Fitting a nanobody to a rhodanese domain protein

The surface this nanobody covers is largely hydrophobic. Aromatic and aliphatic side chains from helices, strands and a loop make up most of it, with an arginine among them. It belongs to a rhodanese domain-containing protein from Alphaproteobacteria. All structures here, and every gain or loss in binding, are computed predictions that no experiment has checked.

The target sequence is: MDCVWLNSNLHNANVRIFDCSTFLNYTDDHPTKPYDVVSGFSEYKKAHIPNSAFLDLQNSFSKKGSAYSFTLPELTELAVAFQHEGVGNNCHVILYSRNGIQWATRFWWMLYVVGYKKVSILNGGFQEWLNLGLQQRLK

The starting nanobody is: EVQLVESGGGLVQPGGSLRLSCAASGGTISTSFMGWFRQAPGKEREFVAAIDVEFGATAYADSVKGRFTISADNSKNTAYLQMNSLKPEDTAVYYCAKARLSGGVDWGQGTLVTVSS

Computed backbone of the complex, before any changes:
């Protein structure tokens, strides 16, 4: 899905737009240890695509207490989490990220695994949206 | 585009074990989301197992938890499904899947697993 199409559909009631961003901050204390997982919510609140909501991968869409970051919760719980965010009613879900397509791809895959297939990833993500000078929502 | 080739299917008795392999070419699996789905005759394709190859996290359908293990070997660019304690209801064609970065799935051709006494 491209940014021009999405900009023409910002007020389409059958379109749901989600920011999927997560950040990995590698720490100086652990040169061979991985990273701190940082939610993208603070960046979402600073600016986002109008009418988009935020999907918090680690805090809302990952199994709690796992030794692994980003472990999938039980599939029924995952489906319910998406329903609470407004995924359903055969709407077309549009996913984007700020810091790499893989964060949108992860949510695309999660939706696919629970059987929700009306999903597209925004080409170029938030960076392309900004490069084209398209409208942003602040807070 | 990534090509996926499954192998390791066959006929096995109930309680037996099989190991399926999914060799990838045309791209690396090391940062990929991969999975196994299966389709029994007359049924829809259903989710079996998934792995986030980069972070090592796994997920399983309830029907296979504790019996099946998904894994990956980056040096061989291959994903695996170890299937233990097989039951007749595990009889299906098993498909390897890899998520595309832009959305969509690359599928393998499938490998038949038959569990019968």

At the start, binder F33 in CDR1 lies against target T105, R106 and W109. In CDR2, binder D52 forms a salt bridge with target R106, and binder F55 meets a cluster of nonpolar residues. CDR3 covers target I101, T105, W108, W109 and Y112, while the nanobody's framework aromatics rest on target L75, Y112 and V113. Each new design is made from, and compared with, the best so far, which we call the working design.

The first design carries F55Q in CDR2 and scores far below the starting nanobody. The phenylalanine sits against target L24, Y35 and F70, whereas with glutamine the complex cannot be modelled with confidence. A polar amide is probably a poor substitute for a ring among these greasy side chains.

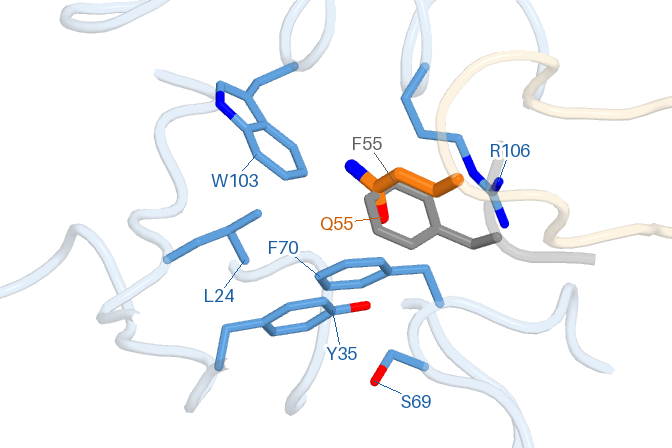
F55Q near target L24, Y35, F70 and R106, with the old side chain gray, the new one orange and target residues blue. Dashes in these pictures mark polar contacts in a single prediction; the text goes by what most predictions agree on, which may be fewer bonds.

With L101S in CDR3, predicted binding is reduced. Serine keeps the backbone hydrogen bond to target T105 but gives up the leucine's contact with target I101. This suggests that the hydrophobic side chain makes its own contribution, separate from the backbone's.

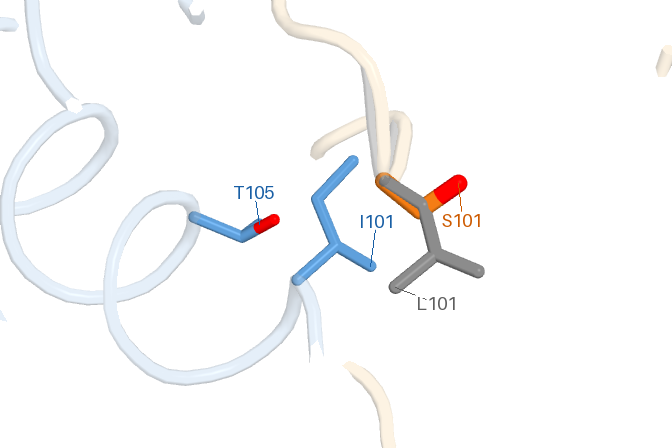
L101S beside target I101 and T105.

Back in CDR2, F55L scores below the working design. Leucine still reaches target F70 but loses L24 and Y35. Being nonpolar seems insufficient here, perhaps because it takes a broad ring to span all three partners.

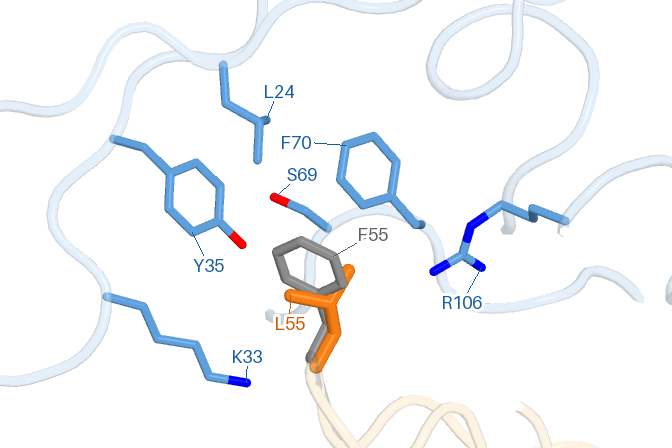
F55L with target L24, Y35, F70 and R106.

S102V, in CDR3, leaves predicted binding essentially unchanged. Serine and valine both merely graze target I101 and I121, so the added nonpolar surface probably stays mostly exposed. Binder L101 picks up a contact with target Q102, to no evident benefit, and the mutation is not kept.

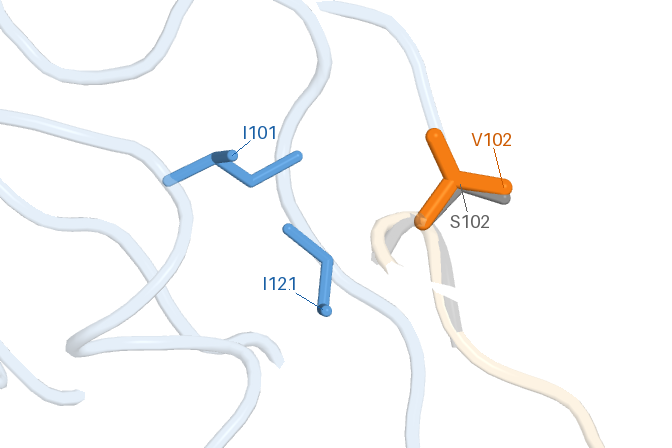
S102V near target I101 and I121.

The CDR2 mutation A57T scores about level with the working design. Threonine rests on target T71 just as alanine does, and its extra atoms find no new partner. Alanine stays.

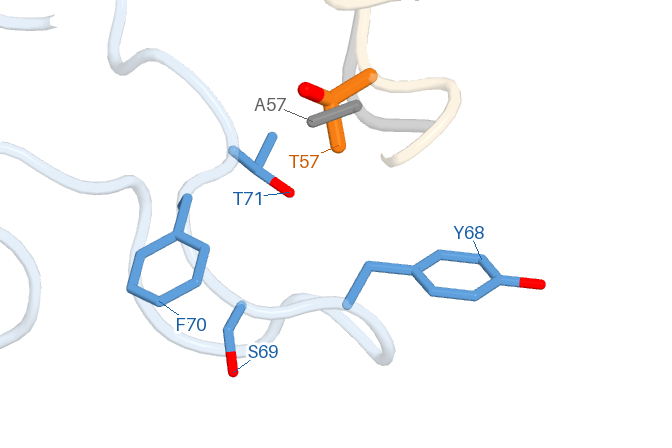
A57T alongside target Y68, S69, F70 and T71.

D52H, also in CDR2, greatly reduces predicted binding. Aspartate pairs with the positive charge of target R106, and the histidine design has no reliable bound model. Histidine is bulkier and mostly neutral, so loss of the salt bridge is a likely cause, possibly along with crowding.

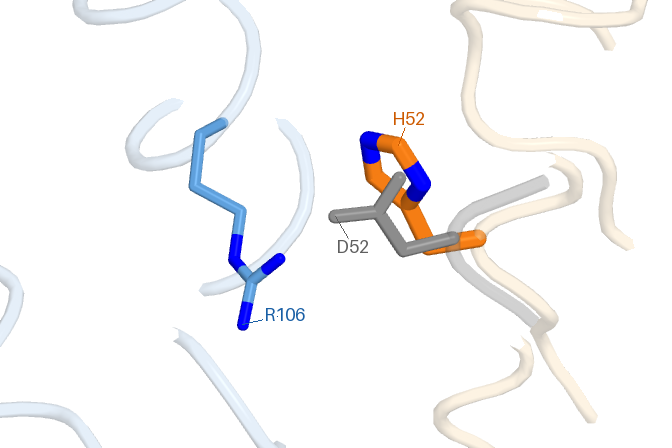
D52H next to target R106.

The next design combines A59G in CDR2 with S102A in CDR3, and it scores above the working design. Binder A59 leans on target L72, which glycine only brushes, while binder residue 102 stays at the fringe of target I101 and I121. These contacts do not explain the gain, and neither mutation can be credited alone. Both pass into the working design.

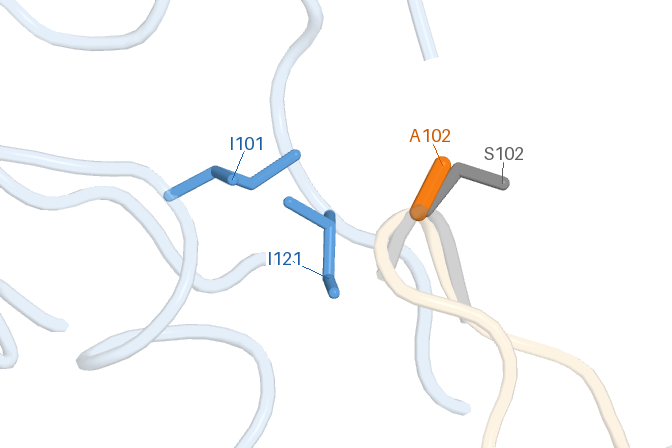
S102A near target I101 and I121.

With G103S in CDR3, predicted binding is sharply reduced. Glycine hardly meets target W108 and I121, whereas serine presses against both, and binder F37 gains a contact with target W109. More contact is not always favorable. The side chain may crowd a tight spot, or the loop may need a backbone shape that glycine adopts most easily.

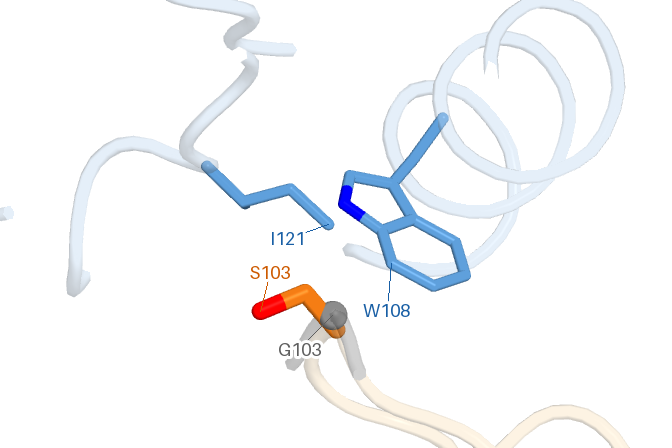
G103S with target W108 and I121.

F33V in CDR1 scores far below the working design. The phenylalanine bridges target T105, R106 and W109, but the valine design cannot be placed confidently on the target. Valine is short and branches right next to the backbone, so it probably cannot fill this space.

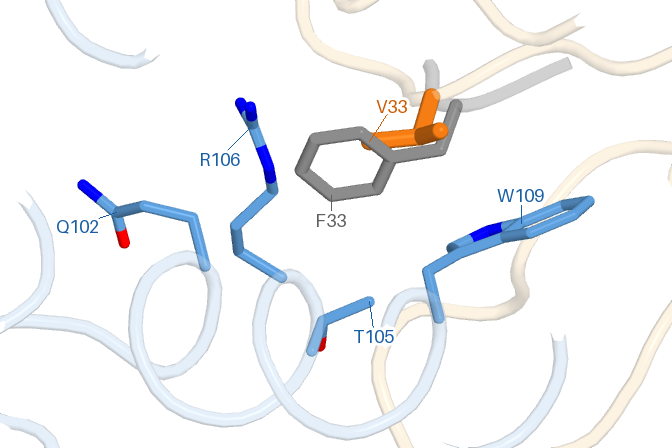
F33V facing target Q102, T105, R106 and W109.

Predicted binding is about unchanged by R100K in CDR3. Both side chains are positive and have only marginal contact with target T105, so the interface sees little difference. The working design keeps arginine.

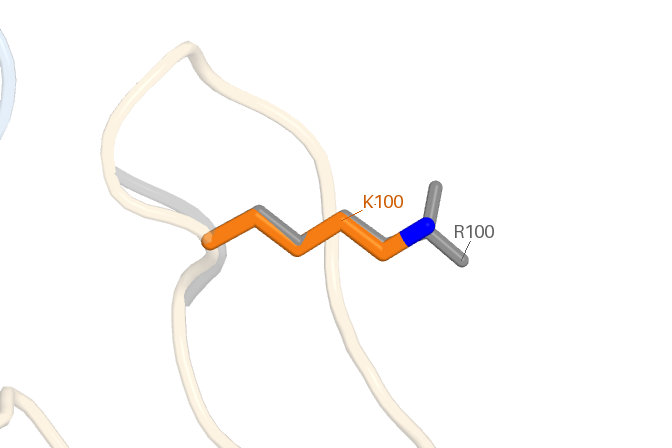
R100K, with no target residue close enough to be drawn.

A57G in CDR2 improves predicted binding. Alanine's packing against target T71 gives way to glancing contact with target Y68 and T71, so added contact is not the explanation. Since the larger threonine scores like alanine, size alone is unlikely to be the answer either. Glycine's backbone freedom may let CDR2 settle better beside the target loop. The mutation is carried forward.

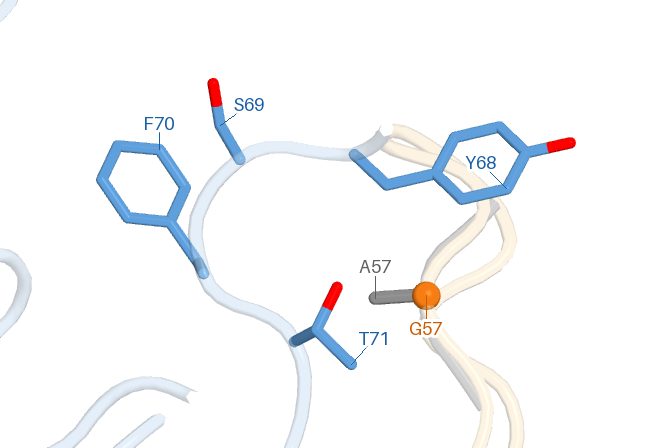
A57G alongside target Y68, S69, F70 and T71.

Pairing F55L in CDR2 with A99D in CDR3 gives a design that scores far below the working design. Beforehand, binder F55 touches target L24, Y35 and F70, and binder A99 touches target W109. Afterwards, no trustworthy arrangement emerges. F55L is unfavorable alone in an earlier design, and burying a charge against tryptophan could add to the cost, but A99D is not tested separately.

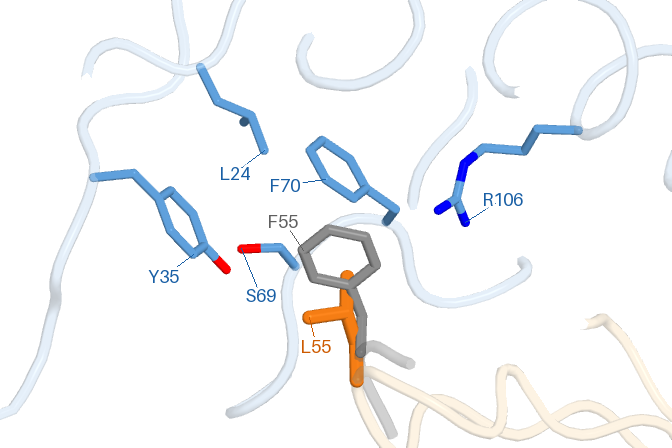
F55L laid onto the earlier design's pose, with target L24, Y35, F70 and R106.

F33L in CDR1 scores above the working design. Leucine retains the contacts with target T105, R106 and W109, and R106 gains both a salt bridge with binder E54 and packing from binder F55. Leucine reaches further than valine but is less bulky than phenylalanine, so it may fill the site while letting CDR2 close around the arginine. It joins the working design.

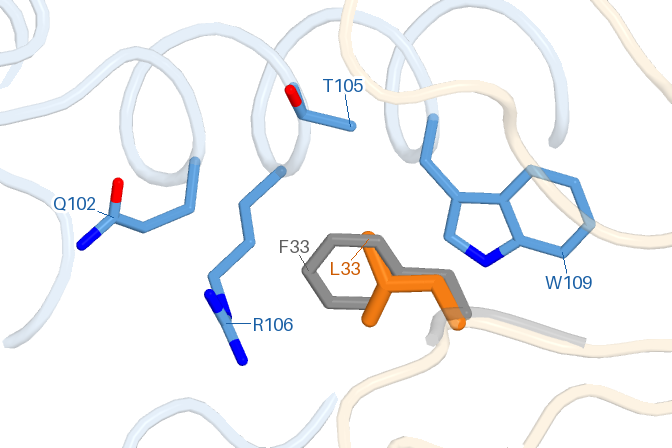
F33L facing target Q102, T105, R106 and W109.

When L33N in CDR1 is combined with G103A in CDR3, predicted binding is reduced. Asparagine hydrogen-bonds to target R106 and still lies against W109, but no longer packs against T105 or R106. The arginine also loses its salt bridges with binder D52 and E54 and its contact with binder F55. Meanwhile, the new alanine presses on target W108 and I121, as serine does there. One hydrogen bond probably cannot repay these losses, though either mutation could be responsible.

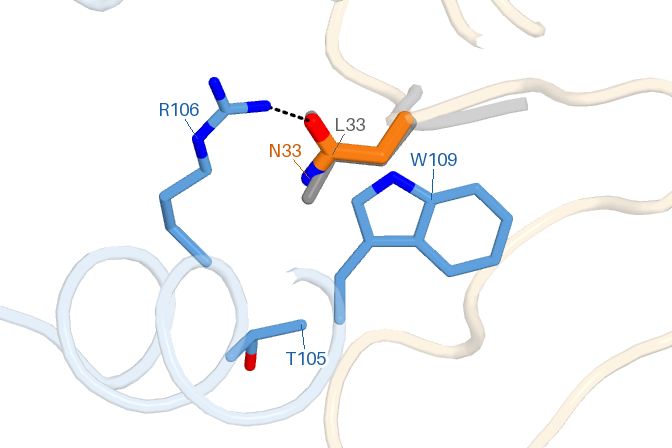
L33N with target T105, R106 and W109.

R100K, tried again on the current working design, scores about the same. Either side chain at this CDR3 position scarcely reaches target T105, and the mutation is again left out.

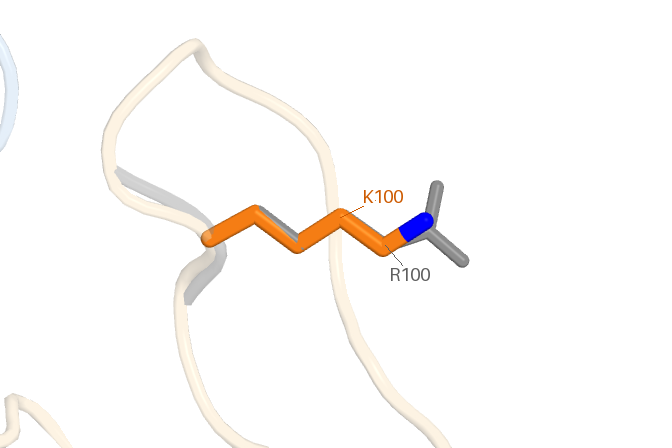
R100K, with no target residue near enough to show.

G57I in CDR2 reduces predicted binding by a wide margin. Where glycine skims target Y68 and T71, isoleucine lodges against target F70. Threonine is tolerated here, so branching alone is an unlikely cause. The greater bulk may disturb the fit around F70, which binder F55 also uses.

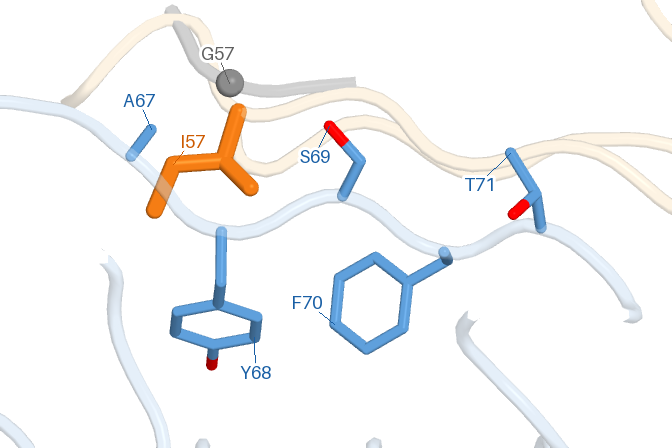
G57I alongside target A67, Y68, S69, F70 and T71.

The CDR3 mutation G104V scores below the working design. Valine, like glycine, makes only faint contact with target W108, while binder L33 loses its contact with target T105. Replacing glycine may reshape the loop and shift neighboring parts of the interface.

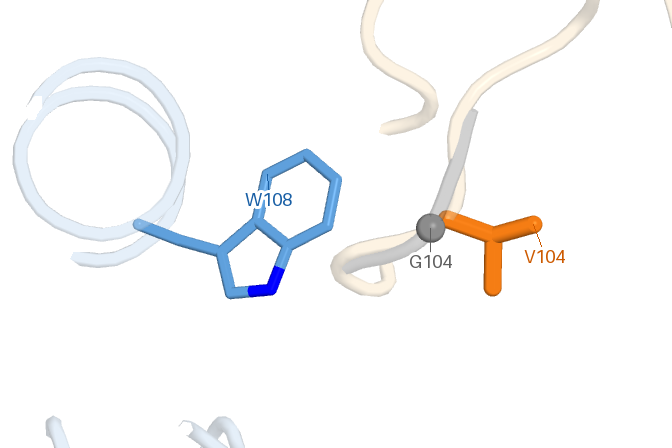
G104V near target W108.

The best design overall carries F33L, A57G, A59G and S102A. It scores far above the starting nanobody, and its interface is predicted with confidence.

Its sequence is: EVQLVESGGGLVQPGGSLRLSCAASGGTISTSLMGWFRQAPGKEREFVAAIDVEFGGTGYADSVKGRFTISADNSKNTAYLQMNSLKPEDTAVYYCAKARLAGGVDWGQGTLVTVSS

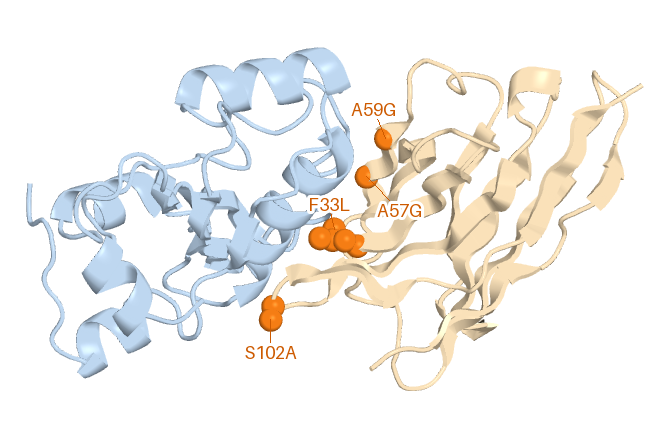
The whole final complex, with the target pale blue, the binder pale orange and the side chains that differ from the start as orange spheres.

For this target, the predictions favor a hydrophobic binding face with acidic partners for target R106, supplied by binder D52 and E54. They prefer leucine at binder position 33 against target T105, R106 and W109, phenylalanine at binder position 55 across target L24, Y35 and F70, and leucine at binder position 101 against target I101. Binder A50 and A99 lie on target W109, and binder F37, F47, V105 and W107 complete the nonpolar cover, although none of these six is mutated on its own.

Around these contacts, the predictions favor glycine at binder positions 57, 103 and 104, with G59 and A102 supported only as a pair. Lysine at binder position 100 or valine at 102 makes little difference. They argue against shrinking binder F55, making the hydrophobic anchors polar, placing valine at binder position 33, removing the charge of binder D52, and forcing a side chain as large as isoleucine into binder position 57.